# Side-chain swaps in a nanobody against a Haliotis thioredoxin-like protein

Target, a thioredoxin-like protein from Haliotis: MRHVRTRVDFDESLAVNHGKLVVVDFYRDGCPACKEMTPFLEFLSKDFMYRDIVFLKVNVDVNQETATACNVTFLPTFKFYRSRREVDQIEGADQSQLVAKIQKHM

Starting nanobody, numbered sequentially along the chain: QVQLQESGGGLVQPGGSLRLSCAASGFPISSANMGWFRQAPGKEREFVAASFIYDGSTNYADSVKGRFTISTDNAKNTVYLQMNSLNSGDTAVYYCAAASLANWNTFGEENVNYWGQGTQVTVSS

The predicted pose of the binder on its target:
């Protein structure tokens, strides 16, 4: 999975992946719920069925500008983008909901 | 192009053994959960066996548990079904199946993304 460290890189990542589902994991080091979800998201990112989905990670302490611009208020937060537009989100660590929303929007 | 190609089916006597192979192309089998289903004439397709990537576990239908073994060879990109102690109830077309890793603990027919064409196993008395 690709770590996005700046707002410019975030905007460019959405632009380059126009037409693809982009799933963004907003997290913080030392967040227990975030640590529970990291292995699951890495596992999903290797799924052949999800090969056209882009998975990004944003550390909210490293890339504060992006977290603020996206109005991230809970961790972990997963935001779903298509063609630069947020189409869905999940606040909290819910594996079943993550899979369901990927399936809905893929 | 994704393709699942089964082989190894045939005619066998009761108590005999067969090994089915499923050669996958277009994707590495390490990126999907792999399984086997079967369909006897006039019956619905039923689950036989699955191999799950997440924890390396396997699951079997009760009717085949202890007699059938699913295995994989990532180097050959091939899934196997070793079938021992065959009986007439095992006569069916056997299908290789590939499913999303998101189904990490269940392998239902409704969740299969790719099917093979099937190979006939006939156990004659």
């Amino acid at each position: 999975m690709r770590h996005v460290r700046t707002r410019v890189d975030f905007d460019e990542s959405l632009a380059v992946n126009h037409g693809k589902l982009v799933v963004v994991d907003f997290y913080r080091d030392g967040c227990p719920a975030c640590k529970e979800m990291t292995p699951f998201l890495e596992f999903l990112s290797k799924d052949f069925m999800y090969r056209d989905i882009v998975f990004l990670k944003v550390n909210v302490d490293v890339n504060q500008e992006t977290a603020t611009a996206c109005n991230v208020t809970f961790l972990p937060t997963f935001k779903f983008y298509r063609s630069r537009r947020e189409v869905d989100q999940i606040e909290g660590a819910d594996q079943s909901q993550l899979v369901a929303k990927i399936q809905k929007h893929m | 192009q994704v393709q699942l190609q089964e082989s190894g089916g045939g005619l066998v006597q009761p108590g005999g053994s067969l090994r089915l192979s499923c050669a996958a192309s277009g994707f590495p089998i390490s990126s999907a959960n792999m399984g086997w289903f079967r369909q006897a004439p006039g019956k619905e397709r039923e689950f036989v066996a699955a191999s799950f990537i997440y924890d390396g576990s396997t699951n079997y239908a009760d009717s085949v548990k202890g007699r059938f073994t699913i295995s994989t060879d990532n180097a050959k990109n091939t899934v196997y079904l070793q079938m021992n102690s065959l009986n007439s109830g095992d006569t069916a077309v056997y299908y290789c199946a590939a499913a999303s890793l998101a189904n990490w603990n269940t392998f239902g027919e409704e969740n299969v993304n790719y099917w093979g064409q099937g190979t006939q196993v006939t156990v004659s008395s």

All structures and outcomes here were computed, and none was measured experimentally.

## 1. Leu101 to Phe

The starting nanobody served as the parent sequence. Its CDR3 residue Leu101, which lay against target Phe43 and Asp47 and formed a backbone hydrogen bond with the latter, was swapped to Phe. The variant was predicted to bind far worse and was dropped. It had no reliable pose, so the larger, stiffer ring may have been hard to accommodate in this setting.

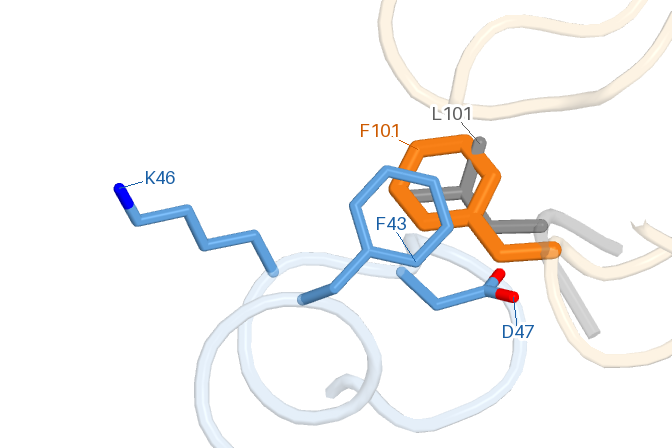
Leu101 to Phe beside target Phe43, Lys46 and Asp47, with the old side chain gray, the new one orange and target residues blue. Dashes in these pictures mark polar contacts in a single prediction; the discussion ignores those that don't recur across predictions.

## 2. Leu101 to Phe and Asn113 to Phe

Leu101 to Phe was paired with another CDR3 swap, Asn113 to Phe. Leu101 had touched target Phe43 and Asp47, and Asn113 target Met49. Predicted binding was worse, though by less than with Phe101 alone, and the parent sequence stayed. The pose remained uncertain, leaving the smaller loss unexplained.

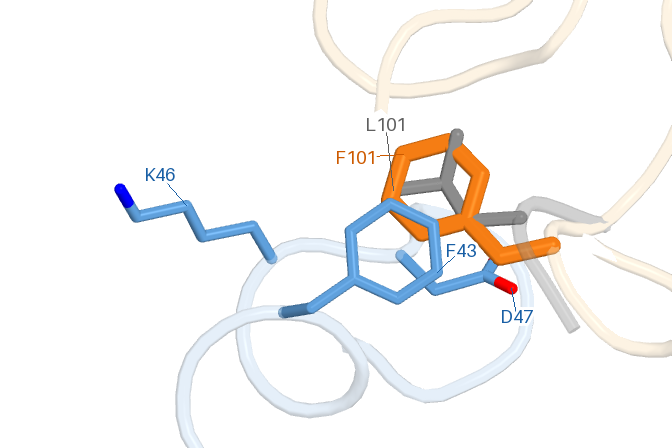
Leu101 to Phe near target Phe43, Lys46 and Asp47.

## 3. Asn113 to Phe

Asn113, the nanobody's polar neighbor to target Met49, was swapped to Phe by itself. This variant was predicted to bind far worse and was set aside. Aromatic rings often pair well with methionine, but that chemistry did not yield a dependable pose here.

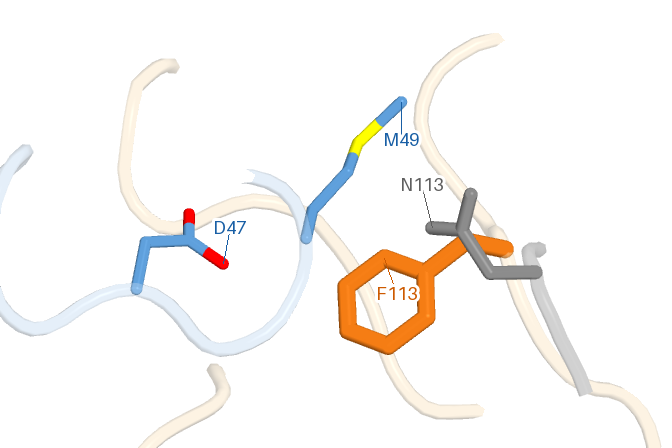
Asn113 to Phe near target Asp47 and Met49.

## 4. Ile53 to Trp and Leu101 to Phe

Ile53 to Trp in CDR2 accompanied Leu101 to Phe in CDR3. Both old side chains had rested on target Phe43, in a helix. The prediction was for far worse binding, so neither swap was kept. No trustworthy pose emerged, and neither ring could be singled out as the cause.

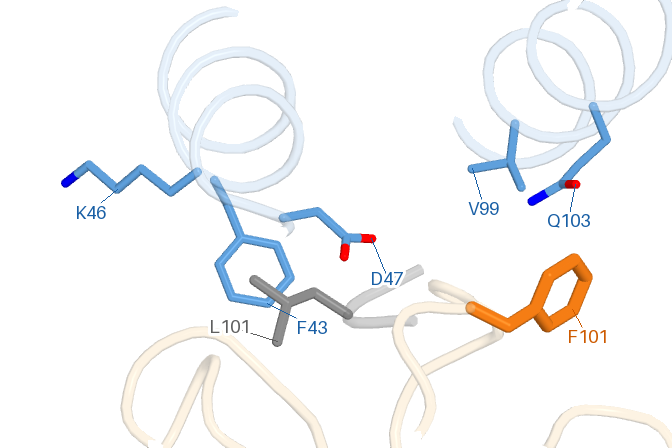
Leu101 to Phe, laid onto the parent's pose, with target Phe43, Lys46, Asp47, Val99 and Gln103.

## 5. Ile53 to Trp

Ile53 to Trp was tried alone, replacing the nanobody's branched aliphatic contact with target Phe43 by a broad indole. The variant was predicted to bind far worse and was discarded. It could not be placed with confidence, perhaps because the surrounding nanobody residues did not suit the extra bulk.

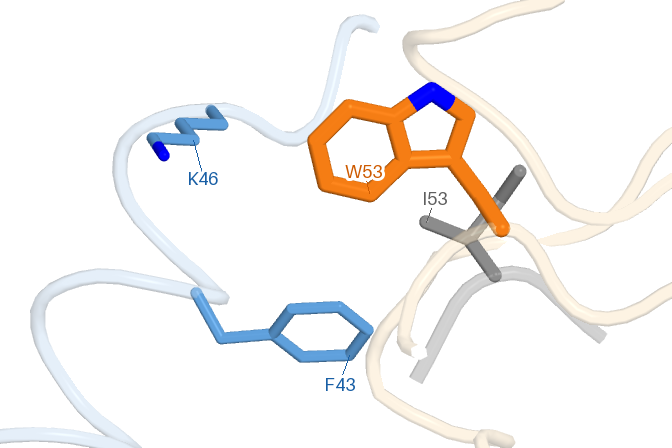
Ile53 to Trp next to target Phe43 and Lys46.

## 6. Ile53 to Trp and Asn113 to Phe

Ile53 to Trp and Asn113 to Phe changed the residues touching target Phe43 and Met49, respectively. Binding was predicted to be far worse, and the parent sequence was retained. As with each swap alone, there was no reliable pose to interpret.

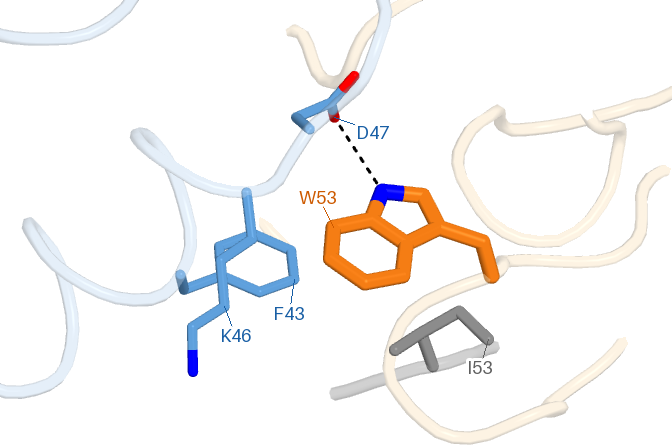
Ile53 to Trp among target Phe43, Lys46 and Asp47.

## 7. Phe27 to Tyr and Ser31 to Thr

In CDR1, Phe27 to Tyr added a hydroxyl and Ser31 to Thr a methyl group. Both old residues had pressed against Phe48 in a target loop, and Ser31 also shared a backbone-to-backbone hydrogen bond with it. The variant was predicted to bind worse and was not kept. All these contacts survived, so they did not explain the loss.

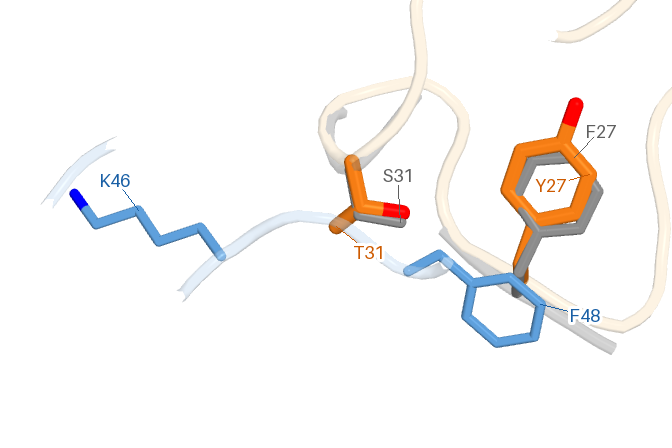
Ser31 to Thr and Phe27 to Tyr with target Lys46 and Phe48.

## 8. Ser30 to Asp

Ser30, a CDR1 residue with no consistent target contact, was swapped to Asp. The variant was predicted to bind better and became the parent sequence. Asp30 made no lasting contact either. Its negative charge might have acted at a distance or influenced the loop's shape, but the contacts offered no explanation.

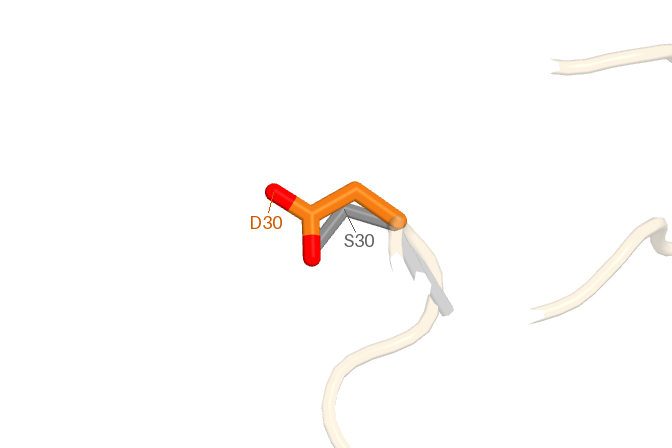
Ser30 to Asp, with no target residue close enough to be drawn.

## 9. Phe27 to Leu and Ser100 to Ile

Phe27 to Leu in CDR1 came with Ser100 to Ile in CDR3. Phe27 had lain on target Phe48, while Ser100 had hydrogen-bonded to target Asp47 and touched Met49. Far worse binding was predicted, and both swaps were dropped. The pose was uncertain; losing either the aromatic pairing or the serine hydroxyl could have contributed.

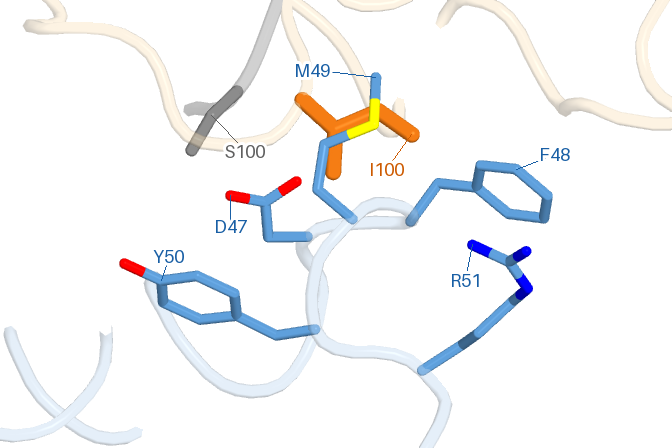
Ser100 to Ile, laid onto the parent's pose, with target Asp47, Phe48, Met49, Tyr50 and Arg51.

## 10. Ile53 to Trp and Trp104 to Tyr

Ile53 to Trp was combined with Trp104 to Tyr in CDR3. Ile53 had touched target Phe43. Trp104 had met target Phe40 in the starting design but had no consistent contact in this parent sequence. The variant was predicted to bind better, and both swaps were carried forward.

Trp53 stayed on target Phe43, and Tyr104 reached target Phe40. The nanobody's Tyr54 also gained contact with target Phe40, as did its Leu101 with target Lys46. A smaller ring at 104 may have let the loops settle around Trp53. However, Tyr104 was never tested alone, and Asp30 had also been absent from the earlier Trp53 variants.

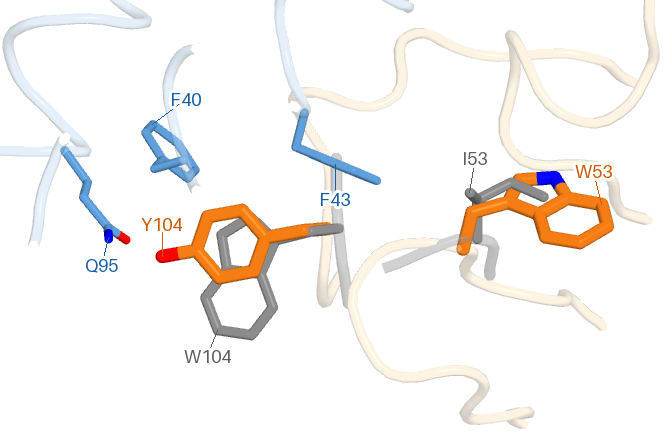
Ile53 to Trp and Trp104 to Tyr with target Phe40, Phe43 and Gln95.

## 11. Tyr54 to Asn and Ser100 to Gly

Tyr54 to Asn removed a CDR2 ring that lay against target Phe40 and Phe43. Ser100 to Gly removed a CDR3 side chain at target Asp47 and Met49. The variant was predicted to bind far worse, leaving the parent sequence in place. No dependable pose was found. Lost aromatic packing, a lost hydroxyl or a more flexible CDR3 were all plausible causes.

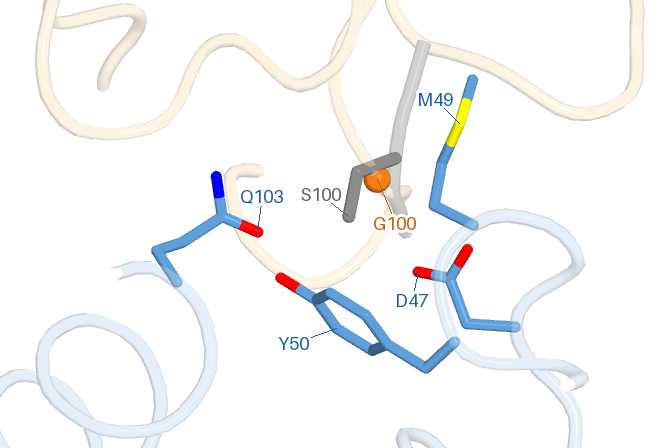
Ser100 to Gly near target Asp47, Met49, Tyr50 and Gln103.

## 12. Leu101 to Phe

Leu101 to Phe was tried in the parent sequence carrying Asp30, Trp53 and Tyr104. Here the leucine touched target Phe43, Lys46 and Asp47, with its backbone bonded to Asp47. Predicted binding was far worse, and the swap was rejected. The pose was again unreliable, suggesting that those three changes were not enough to accommodate the ring.

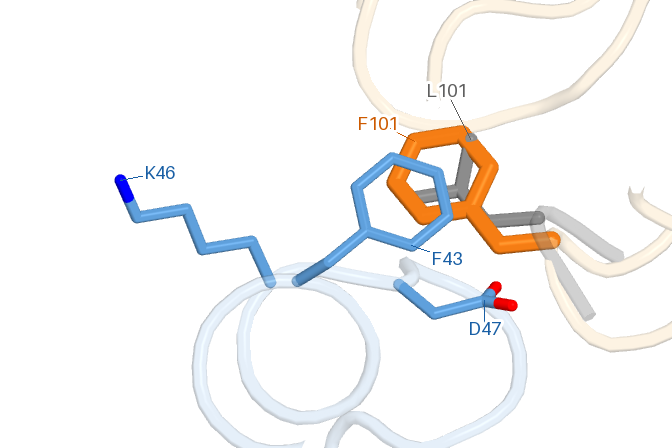
Leu101 to Phe alongside target Phe43, Lys46 and Asp47.

## 13. Leu101 to Phe and Asn113 to Phe

Leu101 to Phe and Asn113 to Phe were made together in that same parent sequence, where Leu101 met target Phe43, Lys46 and Asp47, and Asn113 met target Met49. This variant was predicted to bind better and became the new parent sequence.

Phe101 nestled among target Phe40, Phe43, Leu44 and Val99, a hydrophobic patch well suited to a ring, and its backbone hydrogen-bonded to target Asp47 and Tyr50. Phe113 touched target Met49 and Met106. Trp53 gained contact with target Lys46 and Asp47, including a hydrogen bond to the latter. Meanwhile, Tyr54 left target Phe40, Ala102 lost its packing on target Val99, and Ser100 lost its bond to target Asp47.

The interface had apparently shifted. Phe101 seemed to need Phe113, since it had fared poorly alone in this parent. The pair in turn depended on one or more earlier swaps, having been unfavorable in the starting nanobody.

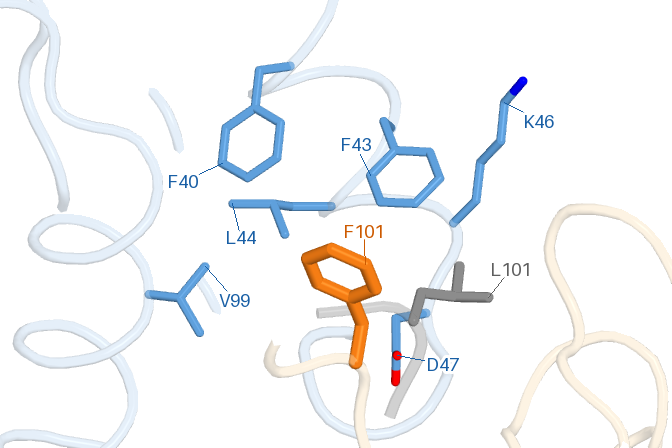
Leu101 to Phe with target Phe40, Phe43, Leu44, Lys46, Asp47 and Val99.

## 14. Tyr54 to Glu and Phe101 to Met

Tyr54 to Glu and Phe101 to Met replaced two nanobody rings. Tyr54 had rested on target Phe43, and Phe101 on target Phe40, Phe43, Leu44 and Val99. The variant was predicted to bind far worse and was dropped. Its pose was uncertain. A charge beside target Phe43, or a flexible chain in place of the flat Phe101, may have undermined the packing.

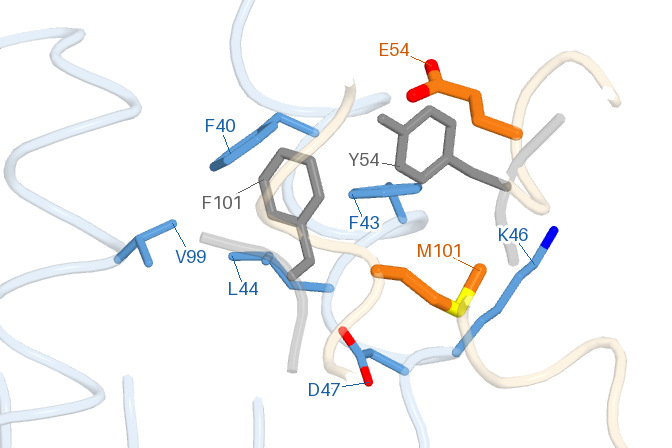
Phe101 to Met and Tyr54 to Glu with target Phe40, Phe43, Leu44, Lys46, Asp47 and Val99.

## 15. Ser31 to Leu and Ala102 to Ser

Ser31 to Leu in CDR1 was paired with Ala102 to Ser in CDR3. Ser31 had bonded backbone to backbone with target Phe48, while Ala102 only grazed target Val99 and Gln103. The prediction was far worse binding, so the parent sequence stood. No reliable pose resulted. Leucine may have crowded the close backbone approach, though Ser102 could not be excluded as the cause.

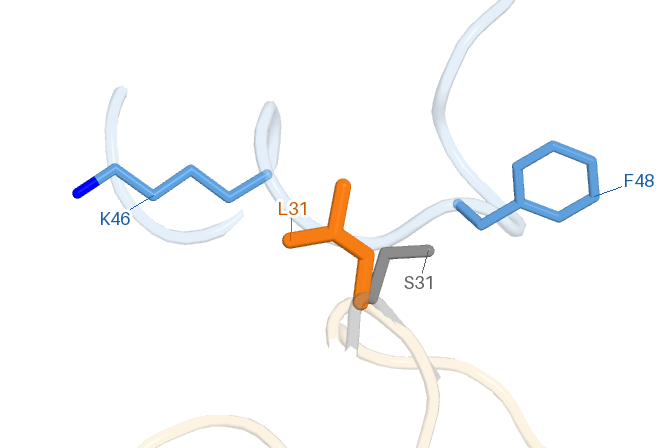
Ser31 to Leu, laid onto the parent's pose, near target Lys46 and Phe48.

## 16. Trp53 to Gln and Phe101 to Asp

Trp53 to Gln and Phe101 to Asp made two aromatic nanobody positions polar. Trp53 had covered target Phe43, Lys46 and Asp47 and hydrogen-bonded to Asp47, while Phe101 had occupied the hydrophobic patch. The variant was predicted to bind far worse and was not kept. It lacked a trustworthy pose, probably from lost packing or a carboxylate facing nonpolar residues near target Asp47.

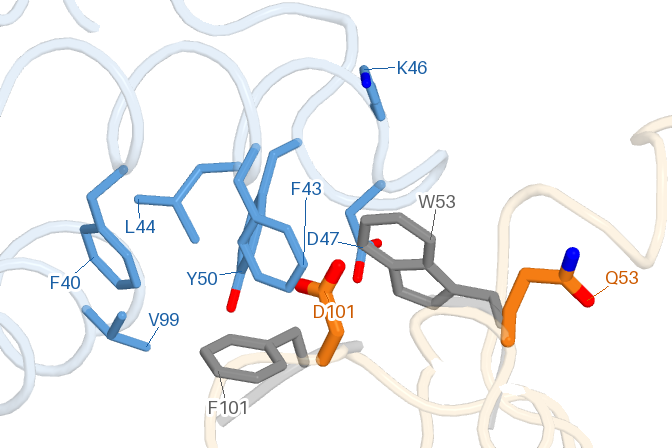
Phe101 to Asp and Trp53 to Gln, laid onto the parent's pose, with target Phe40, Phe43, Leu44, Asp47, Tyr50 and Val99.

## The final design and what the predictions favored

Variant 13 was the best overall, carrying Ser30 to Asp, Ile53 to Trp, Leu101 to Phe, Trp104 to Tyr and Asn113 to Phe. It was predicted to bind far better than the starting nanobody, with a confidently modelled interface.

Final sequence: QVQLQESGGGLVQPGGSLRLSCAASGFPIDSANMGWFRQAPGKEREFVAASFWYDGSTNYADSVKGRFTISTDNAKNTVYLQMNSLNSGDTAVYYCAAASFANYNTFGEENVFYWGQGTQVTVSS

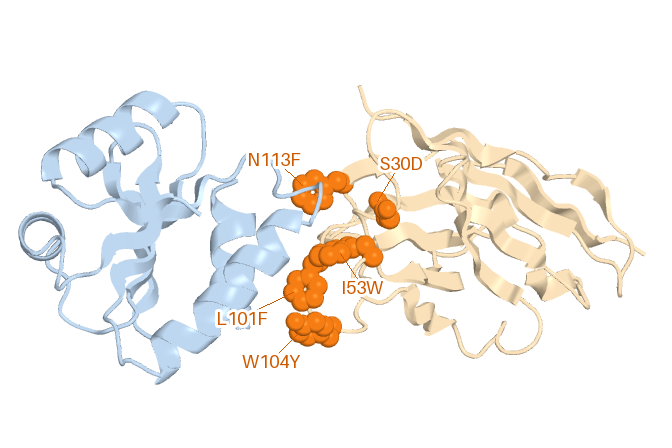
The final complex, with the target pale blue, the nanobody pale orange and side chains that differ from the start as orange spheres.

The predictions favored aromatic side chains on the target's helical surface. Nanobody Phe101 met target Phe40, Phe43, Leu44 and Val99, while nanobody Trp53, Tyr54 and Tyr104 also gathered around target Phe43. Along the target's loop, nonpolar groups did most of the packing: nanobody Val2 and Phe27 on target Phe48, and nanobody Phe113 and Tyr114 on target Met49.

Hydrogen bonds complemented this packing, from nanobody Trp53 to target Asp47 and from the backbone at 101 to target Asp47 and Tyr50. Small serines were favored at nanobody position 31, whose backbone bonded to target Phe48, and at 100, which bonded to target Gln103. Asp30 was favored without direct contact.

The predictions disfavored variants that removed rings at nanobody positions 27, 53, 54 or 101, or replaced the serines at 31 or 100, although each such swap came with another. They also argued against adding bulk in isolation: Trp53, Phe101 and Phe113 each lowered predicted binding when introduced alone, and were favored only in combination with other swaps.